# A minibinder along the sheet edge of an SGNH hydrolase

The binder covers an exposed strand of its target, the helices on either side and a loop leading into that strand. The target is an SGNH hydrolase-type esterase domain-containing protein from Cyanobacteriota.

Target sequence: MRIPVLSSQGEVKSCRLPSNCDCRIVFSFGANDTTVENGKRRVEVADSLNYARQILNLAKHHYPVLMISPAPILDAAQNQRTIDLSQQLAQLCNEISIPYLDVFTPLSVSTIWIQEVEAGDGAHPDIGGYSEYAQLVQNWSAWMEWFKEF

Starting binder, 66 residues: MKLTDEEILEEILKLLEKLGGGTVAFIHRDRDDKDQVYVVVFEIEDNRLEFREPNDDLVRRIREER

Co-folded model of the target and the binder:
Amino acid sequence: MRIPVLSSQGEVKSCRLPSNCDCRIVFSFGANDTTVENGKRRVEVADSLNYARQILNLAKHHYPVLMISPAPILDAAQNQRTIDLSQQLAQLCNEISIPYLDVFTPLSVSTIWIQEVEAGDGAHPDIGGYSEYAQLVQNWSAWMEWFKEF
Amino acid sequence: MKLTDEEILEEILKLLEKLGGGTVAFIHRDRDDKDQVYVVVFEIEDNRLEFREPNDDLVRRIREER
Repeated sequence: MRIPVLSSQGEVKSCRLPSNCDCRIVFSFGANDTTVENGKRRVEVADSLNYARQILNLAKHHYPVLMISPAPILDAAQNQRTIDLSQQLAQLCNEISIPYLDVFTPLSVSTIWIQEVEAGDGAHPDIGGYSEYAQLVQNWSAWMEWFKEF
Repeated sequence: MKLTDEEILEEILKLLEKLGGGTVAFIHRDRDDKDQVYVVVFEIEDNRLEFREPNDDLVRRIREER
């Protein structure tokens, strides 16, 4: 499998992974697990946590790992299910010593995030919301420590 | 048994397909040239593998730390 690579200049390149690199992984998942279709949740909480544990332990065995919570969307009922899952993902990450960043809480009260999600497709913001997201990541100590040691 | 980076990625993506999908970003920093940082983002949605450019603010953050 050829893996696309985005250089530090923002270009996307299709090539094999460089041979002499320090590789680290950032995950963000869970938001789509909480979707309800015809009264049925797409992924039950127990399965979400079971597979999350498998994914995170596999990755952690080979690389430093960080995880970022799901972000809020327009649908309030789904947001309630997502924050519940996020709290359990945070507990799982703490148990296995993976830093977890909660972006859900601050973004759920951000006027910019809420307005841009509503103006869009109900799930994705625009440049203002993504700037706030990036600022949360930038201020995260686990993220900062990662780049101090590079 | 030691897996290659490609084999590990494939296994991670298979597991993400068991969920509602998600995003995984691989950040590679060249040990010989600290200014060279490579970010590869995979996004899985509706049992389809989609490559997406990294969030612009995340990419900008990596550039600012060069």

All structures and outcomes here are computed by a structure prediction model, and none is measured.

The binder's first strand pairs with the target's Asp22 to Ser28. Its first helix lies along the target's Tyr51 to Tyr63, and its second sits near the target's Trp143 and Phe147. Each design is compared with the parent sequence, the best so far. Substitutions are always in the binder, and the residues they touch belong to the target.

## The central strand and its flanks

Q: Ile8 touches His62 and Tyr63, Leu19 meets Phe29, Asp33, Ser48 and Tyr51, and Val39 and Glu65 have no lasting partners. What do I8L, L19R, V39A and E65M do?

A: The prediction is essentially unchanged, and the parent stays. Leu8 adds Leu58, and Met65 reaches Gln138. Arg19 still lies against both aromatic rings and forms a salt bridge with Asp33, which may explain why a charge is tolerated there.

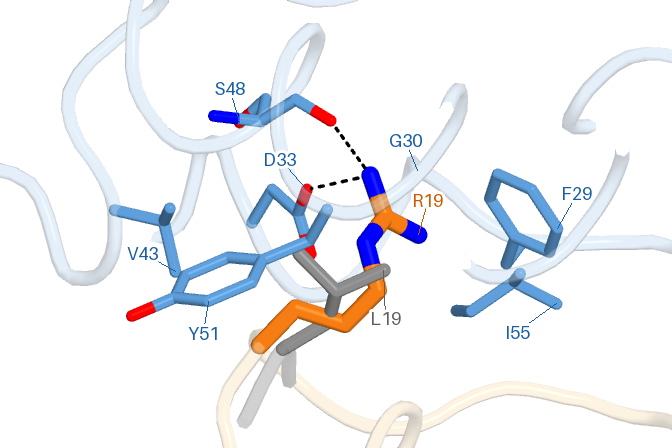
L19R beside the target's Phe29, Asp33, Ser48 and Tyr51, with the old side chain gray, the new one orange and target residues blue. Only one of the repeated predictions is pictured each time, with dashes for its possible hydrogen bonds; the discussion ignores those that don't recur across predictions.

Q: Ile27 rests against Trp143 and Trp146, Arg61 meets Gln138 and Trp143, and Gln36 and Glu64 are free. How does I27N fare with Q36A, R61I and E64D?

A: It comes out level in the prediction and is not kept. The binder repositions, and Ile61 loses the old contacts. Asn27 retains both tryptophans and adds a side-chain hydrogen bond to Arg24, perhaps offsetting its polarity.

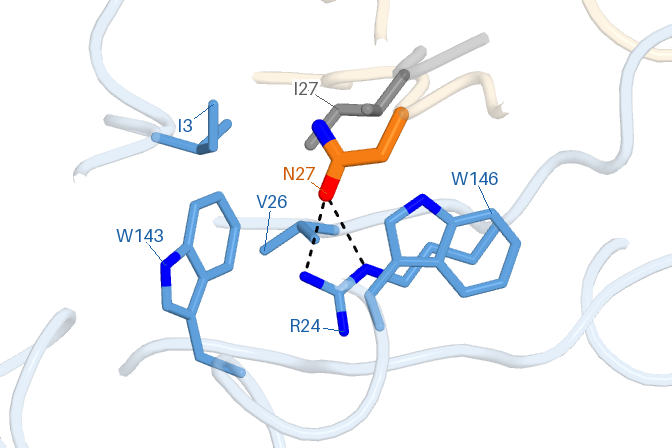
I27N with the target's Arg24, Trp143 and Trp146.

Q: His28 touches Leu17, Cys21 and Cys23, Leu16 touches Phe29 and Ile55, Glu6 only skims the target, and Val37 has no partner. What about E6N, L16W, H28D and V37L?

A: This design is predicted to bind worse. Asp28 hydrogen-bonds to the backbone of Asp22 and Cys23 but loses Leu17, and the binder moves. A carboxylate near Asp22 may be unfavorable, or Trp16 may crowd its unchanged partners.

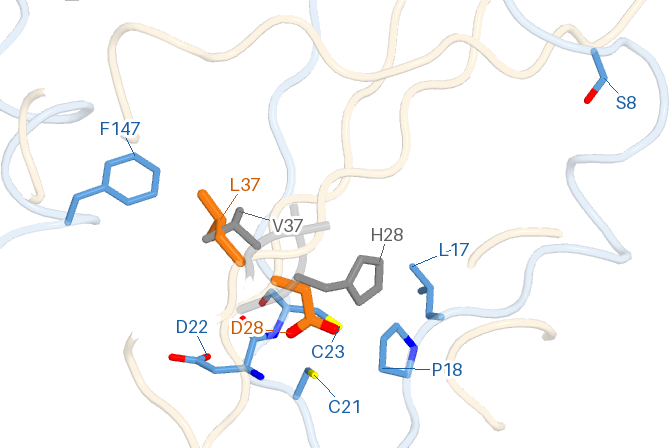
H28D and V37L with the target's Leu17, Cys21, Asp22 and Cys23.

Q: Arg29 pairs its backbone with Asp22 and touches Phe150. What does R29F do alone?

A: It is predicted to stabilize the complex and becomes the parent sequence. Phe29 keeps the backbone pairing and settles against Arg24, Trp146 and Phe147. A neutral ring probably suits this aromatic cluster better than a positive charge beside Arg24.

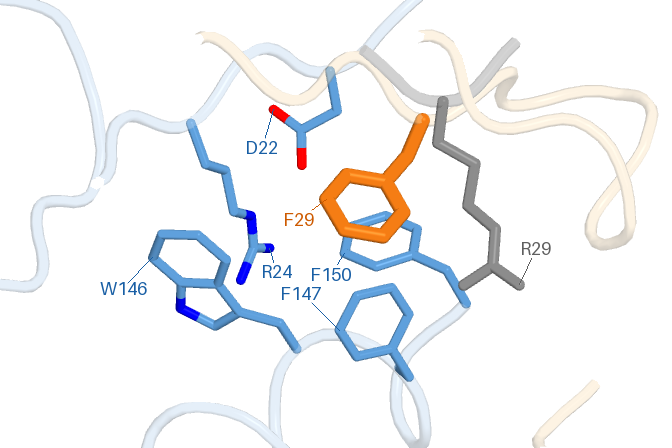
R29F among the target's Arg24, Trp146, Phe147 and Phe150.

Q: Ala25 pairs with Val26, Phe26 touches Cys23 and Ile25, and Leu3 and Asp30 make only glancing contacts. What follows from L3H, A25W, F26Y and D30W?

A: The predicted effect is negative. Trp25 reaches Ile68, Tyr133 and Trp143, Tyr26 adds Tyr63, and Trp30 meets Leu17, Pro18 and Cys21. However, the binder's Arg31 loses its backbone bond to Asn20, suggesting that the added bulk disturbs the end of the strand.

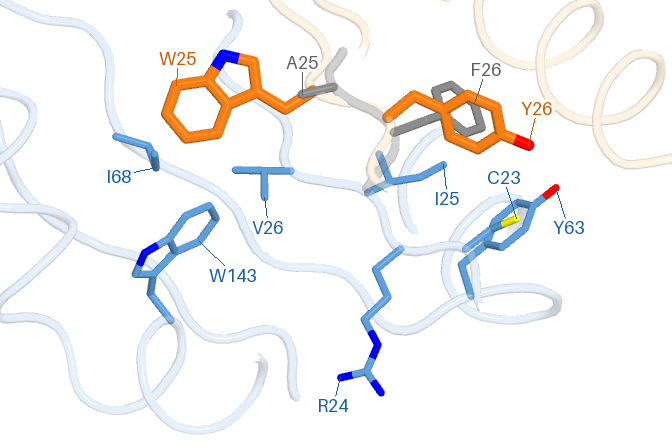
A25W and F26Y with the target's Val26, Tyr63, Ile68 and Trp143.

Q: Gly20 bonds through its backbone to Asn32 and Asp33, Phe26 touches Cys23 and Ile25, Phe29 sits in the aromatic cluster, and Tyr38 meets Val5, Pro18 and Cys21. How do G20R, F26L, F29M and Y38V fare?

A: They come out far behind in the prediction. Met29 stays in the cluster and Leu26 trades Cys23 for Leu17, but Val38 loses contact and Arg20 sits near the like charge of Arg42. That repulsion may contribute, as may a displaced binder that again loses the backbone bond to Asn20.

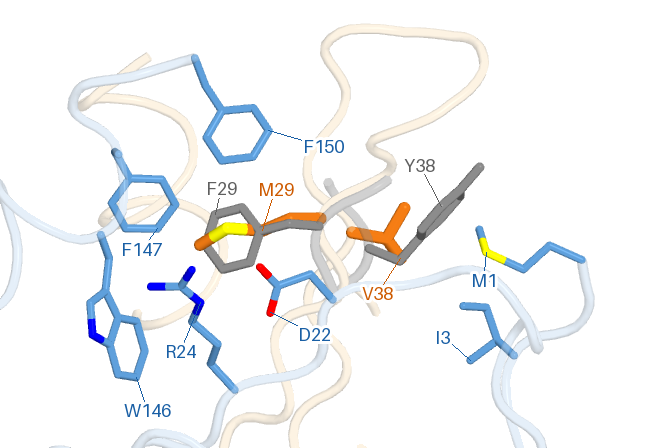
F29M and Y38V with the target's Arg24, Trp146, Phe147 and Phe150.

Q: Glu65, in the second helix, only brushes Phe147. Does E65S matter?

A: The predicted effect is neutral, and the parent stays. Ser65 finds no lasting partner, so neither side chain seems to contribute much in this setting.

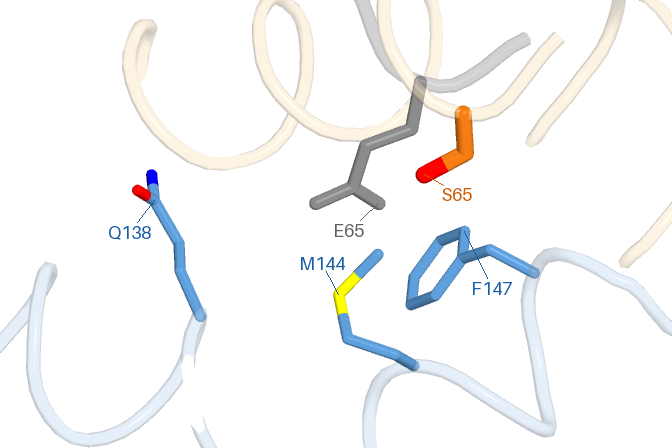
E65S near the target's Gln138, Met144 and Phe147.

Q: Gly20 bonds to Asn32 and Asp33, Ile62 touches Phe147, and Gly21 and Arg63 graze the target. What happens with G20N, G21W, I62S and R63N?

A: The design is predicted to bind much worse. Asn20 of the binder loses Asp33, Trp21 finds little to touch, and Ser62 gives up Phe147. The binder's Arg31 also releases the target's Asn20. The turn may need the flexibility of its glycines, though the lost hydrophobic contact could also matter.

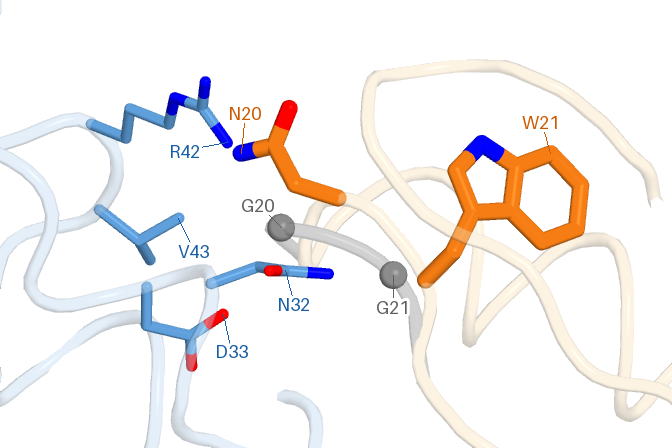
G20N and G21W near the target's Asn32, Asp33 and Arg42.

Q: Ile27 and Phe29 share the aromatic cluster, Lys34 touches Phe150, and Tyr38 meets Val5, Pro18 and Cys21. What do I27V, F29W, K34N and Y38W do?

A: They are predicted to destabilize the complex. Val27 keeps its partners and Trp29 adds Asp22 and Phe150, but Asn34 and Trp38 lose touch. The binder moves and its Arg31 releases Asn20, losses that plausibly outweigh the larger ring.

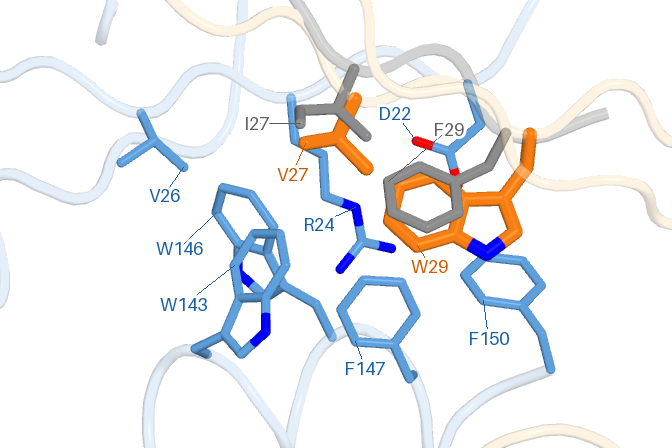
F29W and I27V with the target's Trp143, Trp146, Phe147 and Phe150.

Q: Ile8 touches His62 and Tyr63, Ala25 pairs with Val26, Pro54 is free, and Glu65 brushes Phe147. What about I8Q, A25E, P54R and E65T?

A: The predicted effect is strongly negative. Gln8 hydrogen-bonds to His62 but loses Tyr63, and the binder sits differently. Glu25 keeps the backbone pairing but gains no partner for its charge, a possible cost in such hydrophobic surroundings.

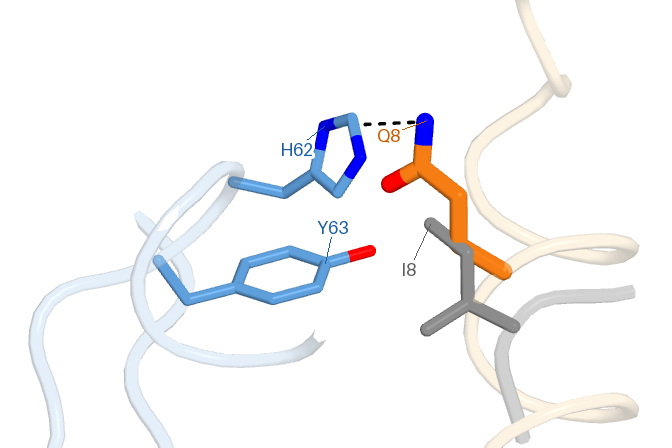
I8Q beside the target's His62 and Tyr63.

## The target loop and the binder's helices

Q: Ala25 pairs with Val26, His28 touches Leu17, Cys21 and Cys23, Arg31 holds Asn20 to Asp22, and Tyr38 meets Val5, Pro18 and Cys21. How do A25T, H28Q, R31L and Y38H fare?

A: They come out ahead in the prediction, and all four enter the parent sequence. Gln28 hydrogen-bonds to the backbone of Pro18, Leu31 preserves the bond to Asn20, and His38 retains Pro18. Thr25 keeps its pairing, and its branched side chain suits a strand. The set may fit the loop better, but no single substitution can take the credit.

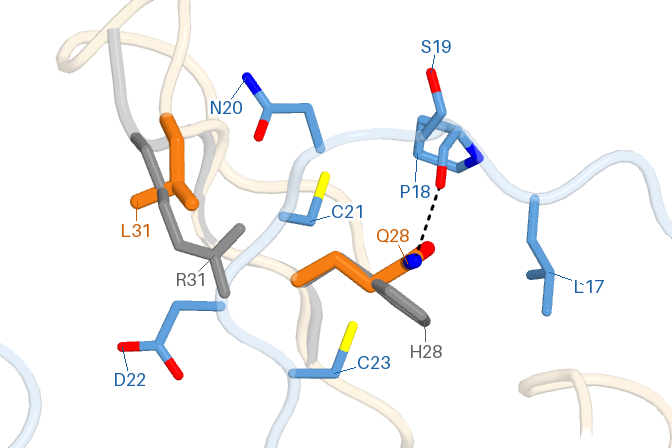
H28Q and R31L along the target's Pro18, Asn20, Cys21 and Cys23.

Q: Asp5 hydrogen-bonds to Tyr63, Phe26 touches Leu17, Cys23, Ile25 and Tyr63, Arg61 now has no steady partner, and Glu65 skims Gln138 and Met144. What do D5K, F26L, R61L and E65S do?

A: The design is predicted to bind better and becomes the parent. Lys5 stays against Tyr63, while Leu26 retains only Leu17. Leu61 nestles among Ala134, Val137, Gln138 and Trp143, and Ser65 hydrogen-bonds to Trp143 while touching Met144 and Phe147. A better-seated second helix is a likely explanation. E65S was neutral alone, so any benefit from it probably depends on the surrounding substitutions.

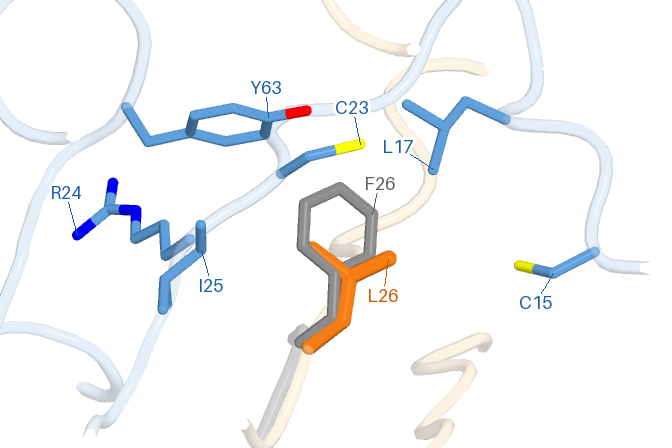
F26L with the target's Leu17, Cys23, Ile25 and Tyr63.

Q: Glu6 bonds to the backbone of Leu17, Leu31 holds Asn20 and Cys21, and Leu3 and Phe51 have little or no contact. What about L3K, E6Q, L31K and F51Q?

A: The prediction hardly moves, and the parent stays. Gln6 adds a hydrogen bond to the backbone of Cys15. Lys31 reproduces the leucine's contacts, suggesting that several long side chains can serve there.

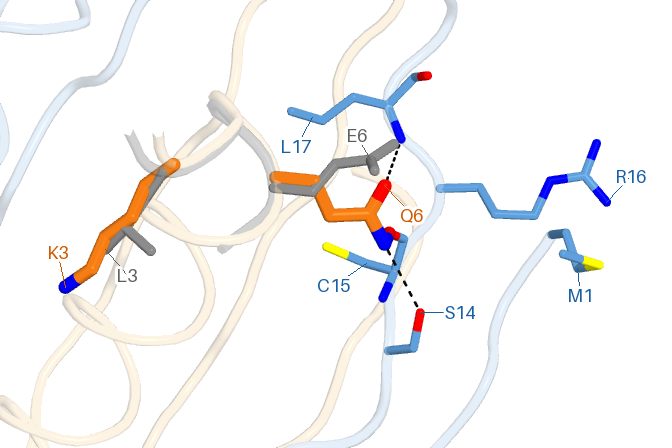
E6Q and L3K near the target's Cys15, Arg16 and Leu17.

Q: Ile12 lies against Phe27, Leu58 and Ala59. What does I12T do alone?

A: It is predicted to bind about as well and is not kept. Thr12 retains those partners and adds Ile55. Its similar branched shape probably lets it stand in for isoleucine.

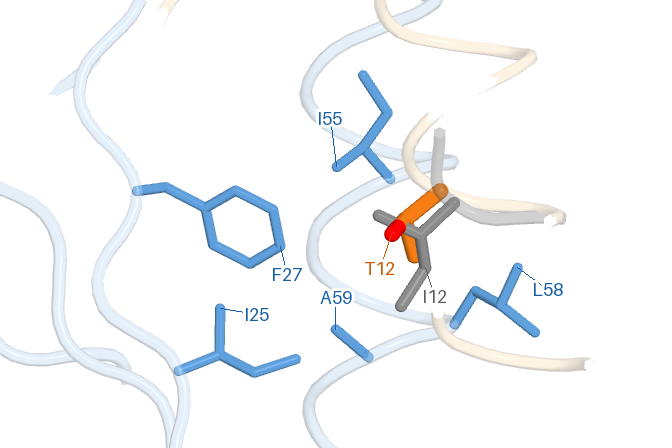
I12T among the target's Phe27, Ile55, Leu58 and Ala59.

Q: Lys5 touches Tyr63, Leu19 meets Phe29, Asp33, Ser48 and Tyr51, Leu26 touches Leu17, and Asp30 touches Cys21. What follows from K5L, L19A, L26W and D30Q?

A: The set is predicted to destabilize the complex greatly. Leu5 moves to Leu17 and Ile25, Trp26 meets Ile25 and Phe27, and Ala19 retains only Tyr51. Backbone bonds to the target's Asp33 and Asn20 disappear. Alanine's short reach and tryptophan's bulk may together loosen both ends of the strand.

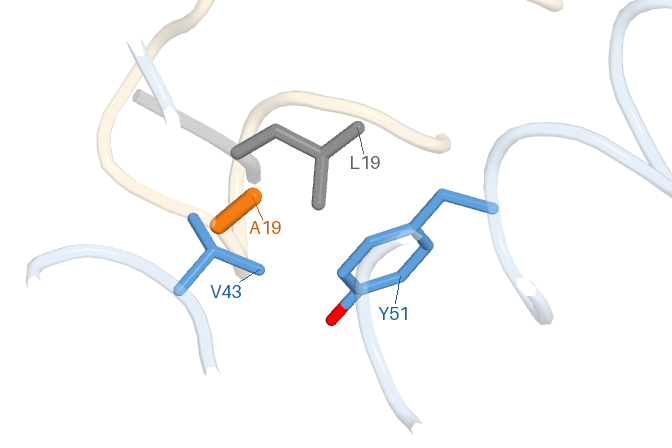
L19A near the target's Val43 and Tyr51, with the old binder overlaid on the new pose.

Q: Lys18 touches Tyr51, Leu31 holds Asn20 and Cys21, Asp57 touches Tyr130, and Arg66 meets Phe147 and Phe150. How do K18R, L31N, D57E and R66E fare?

A: They come out behind in the prediction. Arg18 and Glu57 keep their partners, while Glu66 loses the bond to Phe150. Asn31 still hydrogen-bonds to Asn20, but the backbone pairing and snug contact are gone, a plausible cost of its short polar side chain.

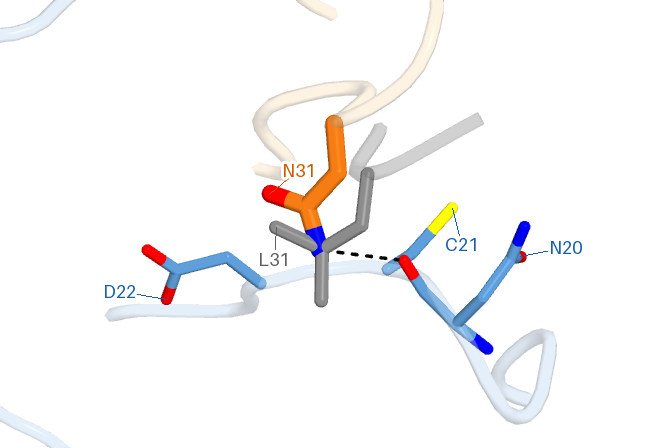
L31N beside the target's Asn20, Cys21 and Asp22.

## The aromatic cluster and the first helix

Q: Ile27 touches Trp143 and Trp146, Phe29 meets Arg24, Trp146, Phe147 and Phe150, Phe51 grazes the target, and Glu53 is free. What do I27T, F29Y, F51L and E53D do?

A: The predicted effect is negative and large. Leu51 gains Cys15, but Thr27 loses both tryptophans and Tyr29 retains only Phe150 from the cluster. The backbone pairing survives, so the lost hydrophobic contact is the likelier cause.

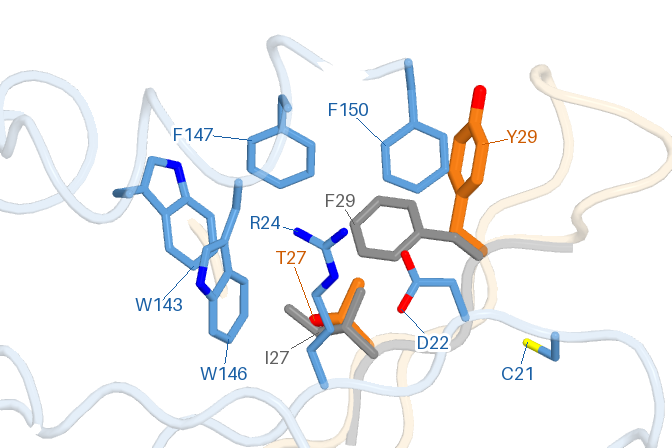
F29Y and I27T with the target's Trp143, Trp146, Phe147 and Phe150.

Q: Gln28 touches Pro18, Cys21 and Cys23, Phe29 fills the cluster, Phe51 grazes the target, and Ile62 meets Trp143 and Phe147. What about Q28K, F29Y, F51Q and I62V?

A: This design falls far behind in the prediction. Val62 keeps its partners, but Lys28 trades Pro18 and Cys21 for Leu17. Tyr29 again loses Arg24 and Trp146, hinting that its hydroxyl fits poorly, although tyrosine is never tested alone.

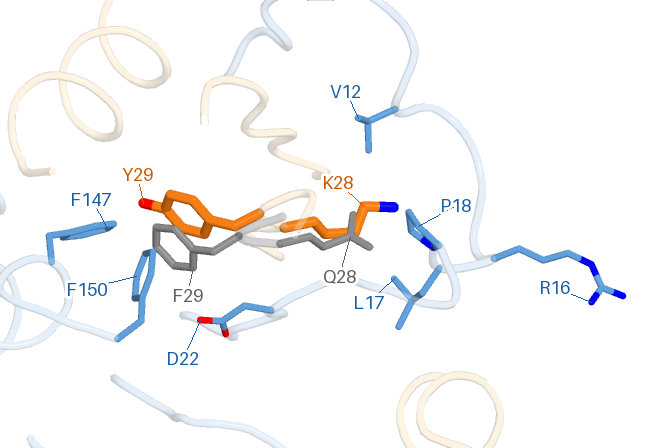
F29Y and Q28K with the target's Leu17, Pro18, Phe147 and Phe150.

Q: Lys5 bonds through its backbone to Tyr63, Ile8 touches Leu58 and His62, and Lys34 and Glu50 have little or no contact. How do K5V, I8S, K34M and E50I fare?

A: They are predicted to bind worse. Met34 gains Phe150, but Val5 loses the bond to Tyr63, and Ser8 gives up its nonpolar contacts for a hydrogen bond to His62. As with Gln8, that bond may be a poor exchange for hydrophobic coverage.

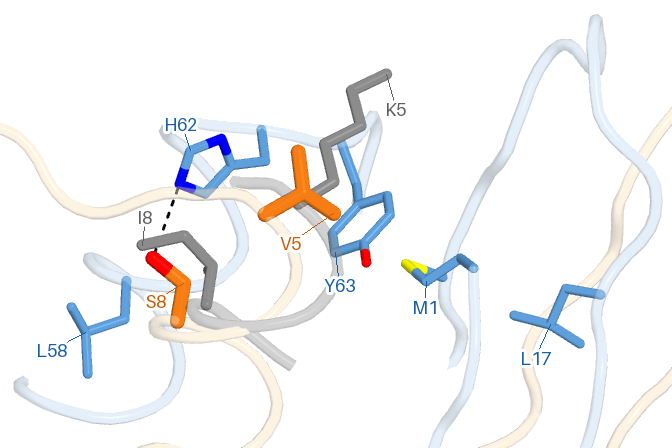
K5V and I8S with the target's Leu58, His62 and Tyr63.

## What this target wants

The best design carries D5K, A25T, F26L, H28Q, R29F, R31L, Y38H, R61L and E65S. It is predicted to bind far better than the start, with a confidently modelled interface.

Final sequence: MKLTKEEILEEILKLLEKLGGGTVTLIQFDLDDKDQVHVVVFEIEDNRLEFREPNDDLVRLIRESR

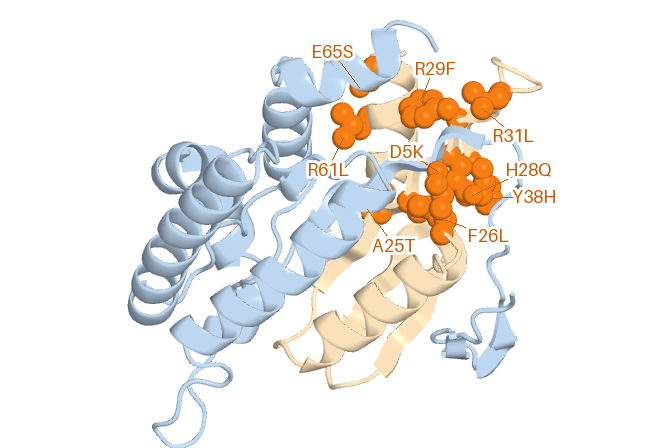
The final complex, with the target pale blue, the binder pale orange and side chains that differ from the start as orange spheres.

The predictions favor unbroken backbone pairing from binder positions 23, 25, 27, 29 and 31 to the target's Ser28, Val26, Arg24, Asp22 and Asn20. Every design that loses the pairing with Asn20 comes out behind, and leucine, lysine and arginine at 31 can all support it.

They also favor covering the target's Trp143, Trp146, Phe147 and Phe150. Phenylalanine at binder position 29 is the only isolated gain, supported by Ile27, Leu61, Ile62 and a small Ser65. Across the strand, the binder's Ile8, Ile12, Leu15, Leu16 and Leu19 cover a largely hydrophobic face, with threonine tolerated at 12 and arginine at 19. Neutral Gln28 suits the target's loop in the model.

The choices to avoid are less certain, because they come from combined substitutions. In the binder, the predictions lean against tyrosine at 29, charges at 25 or 28, tryptophan at 25 or 26, polar residues at 8, alanine at 19 and replacing Gly20.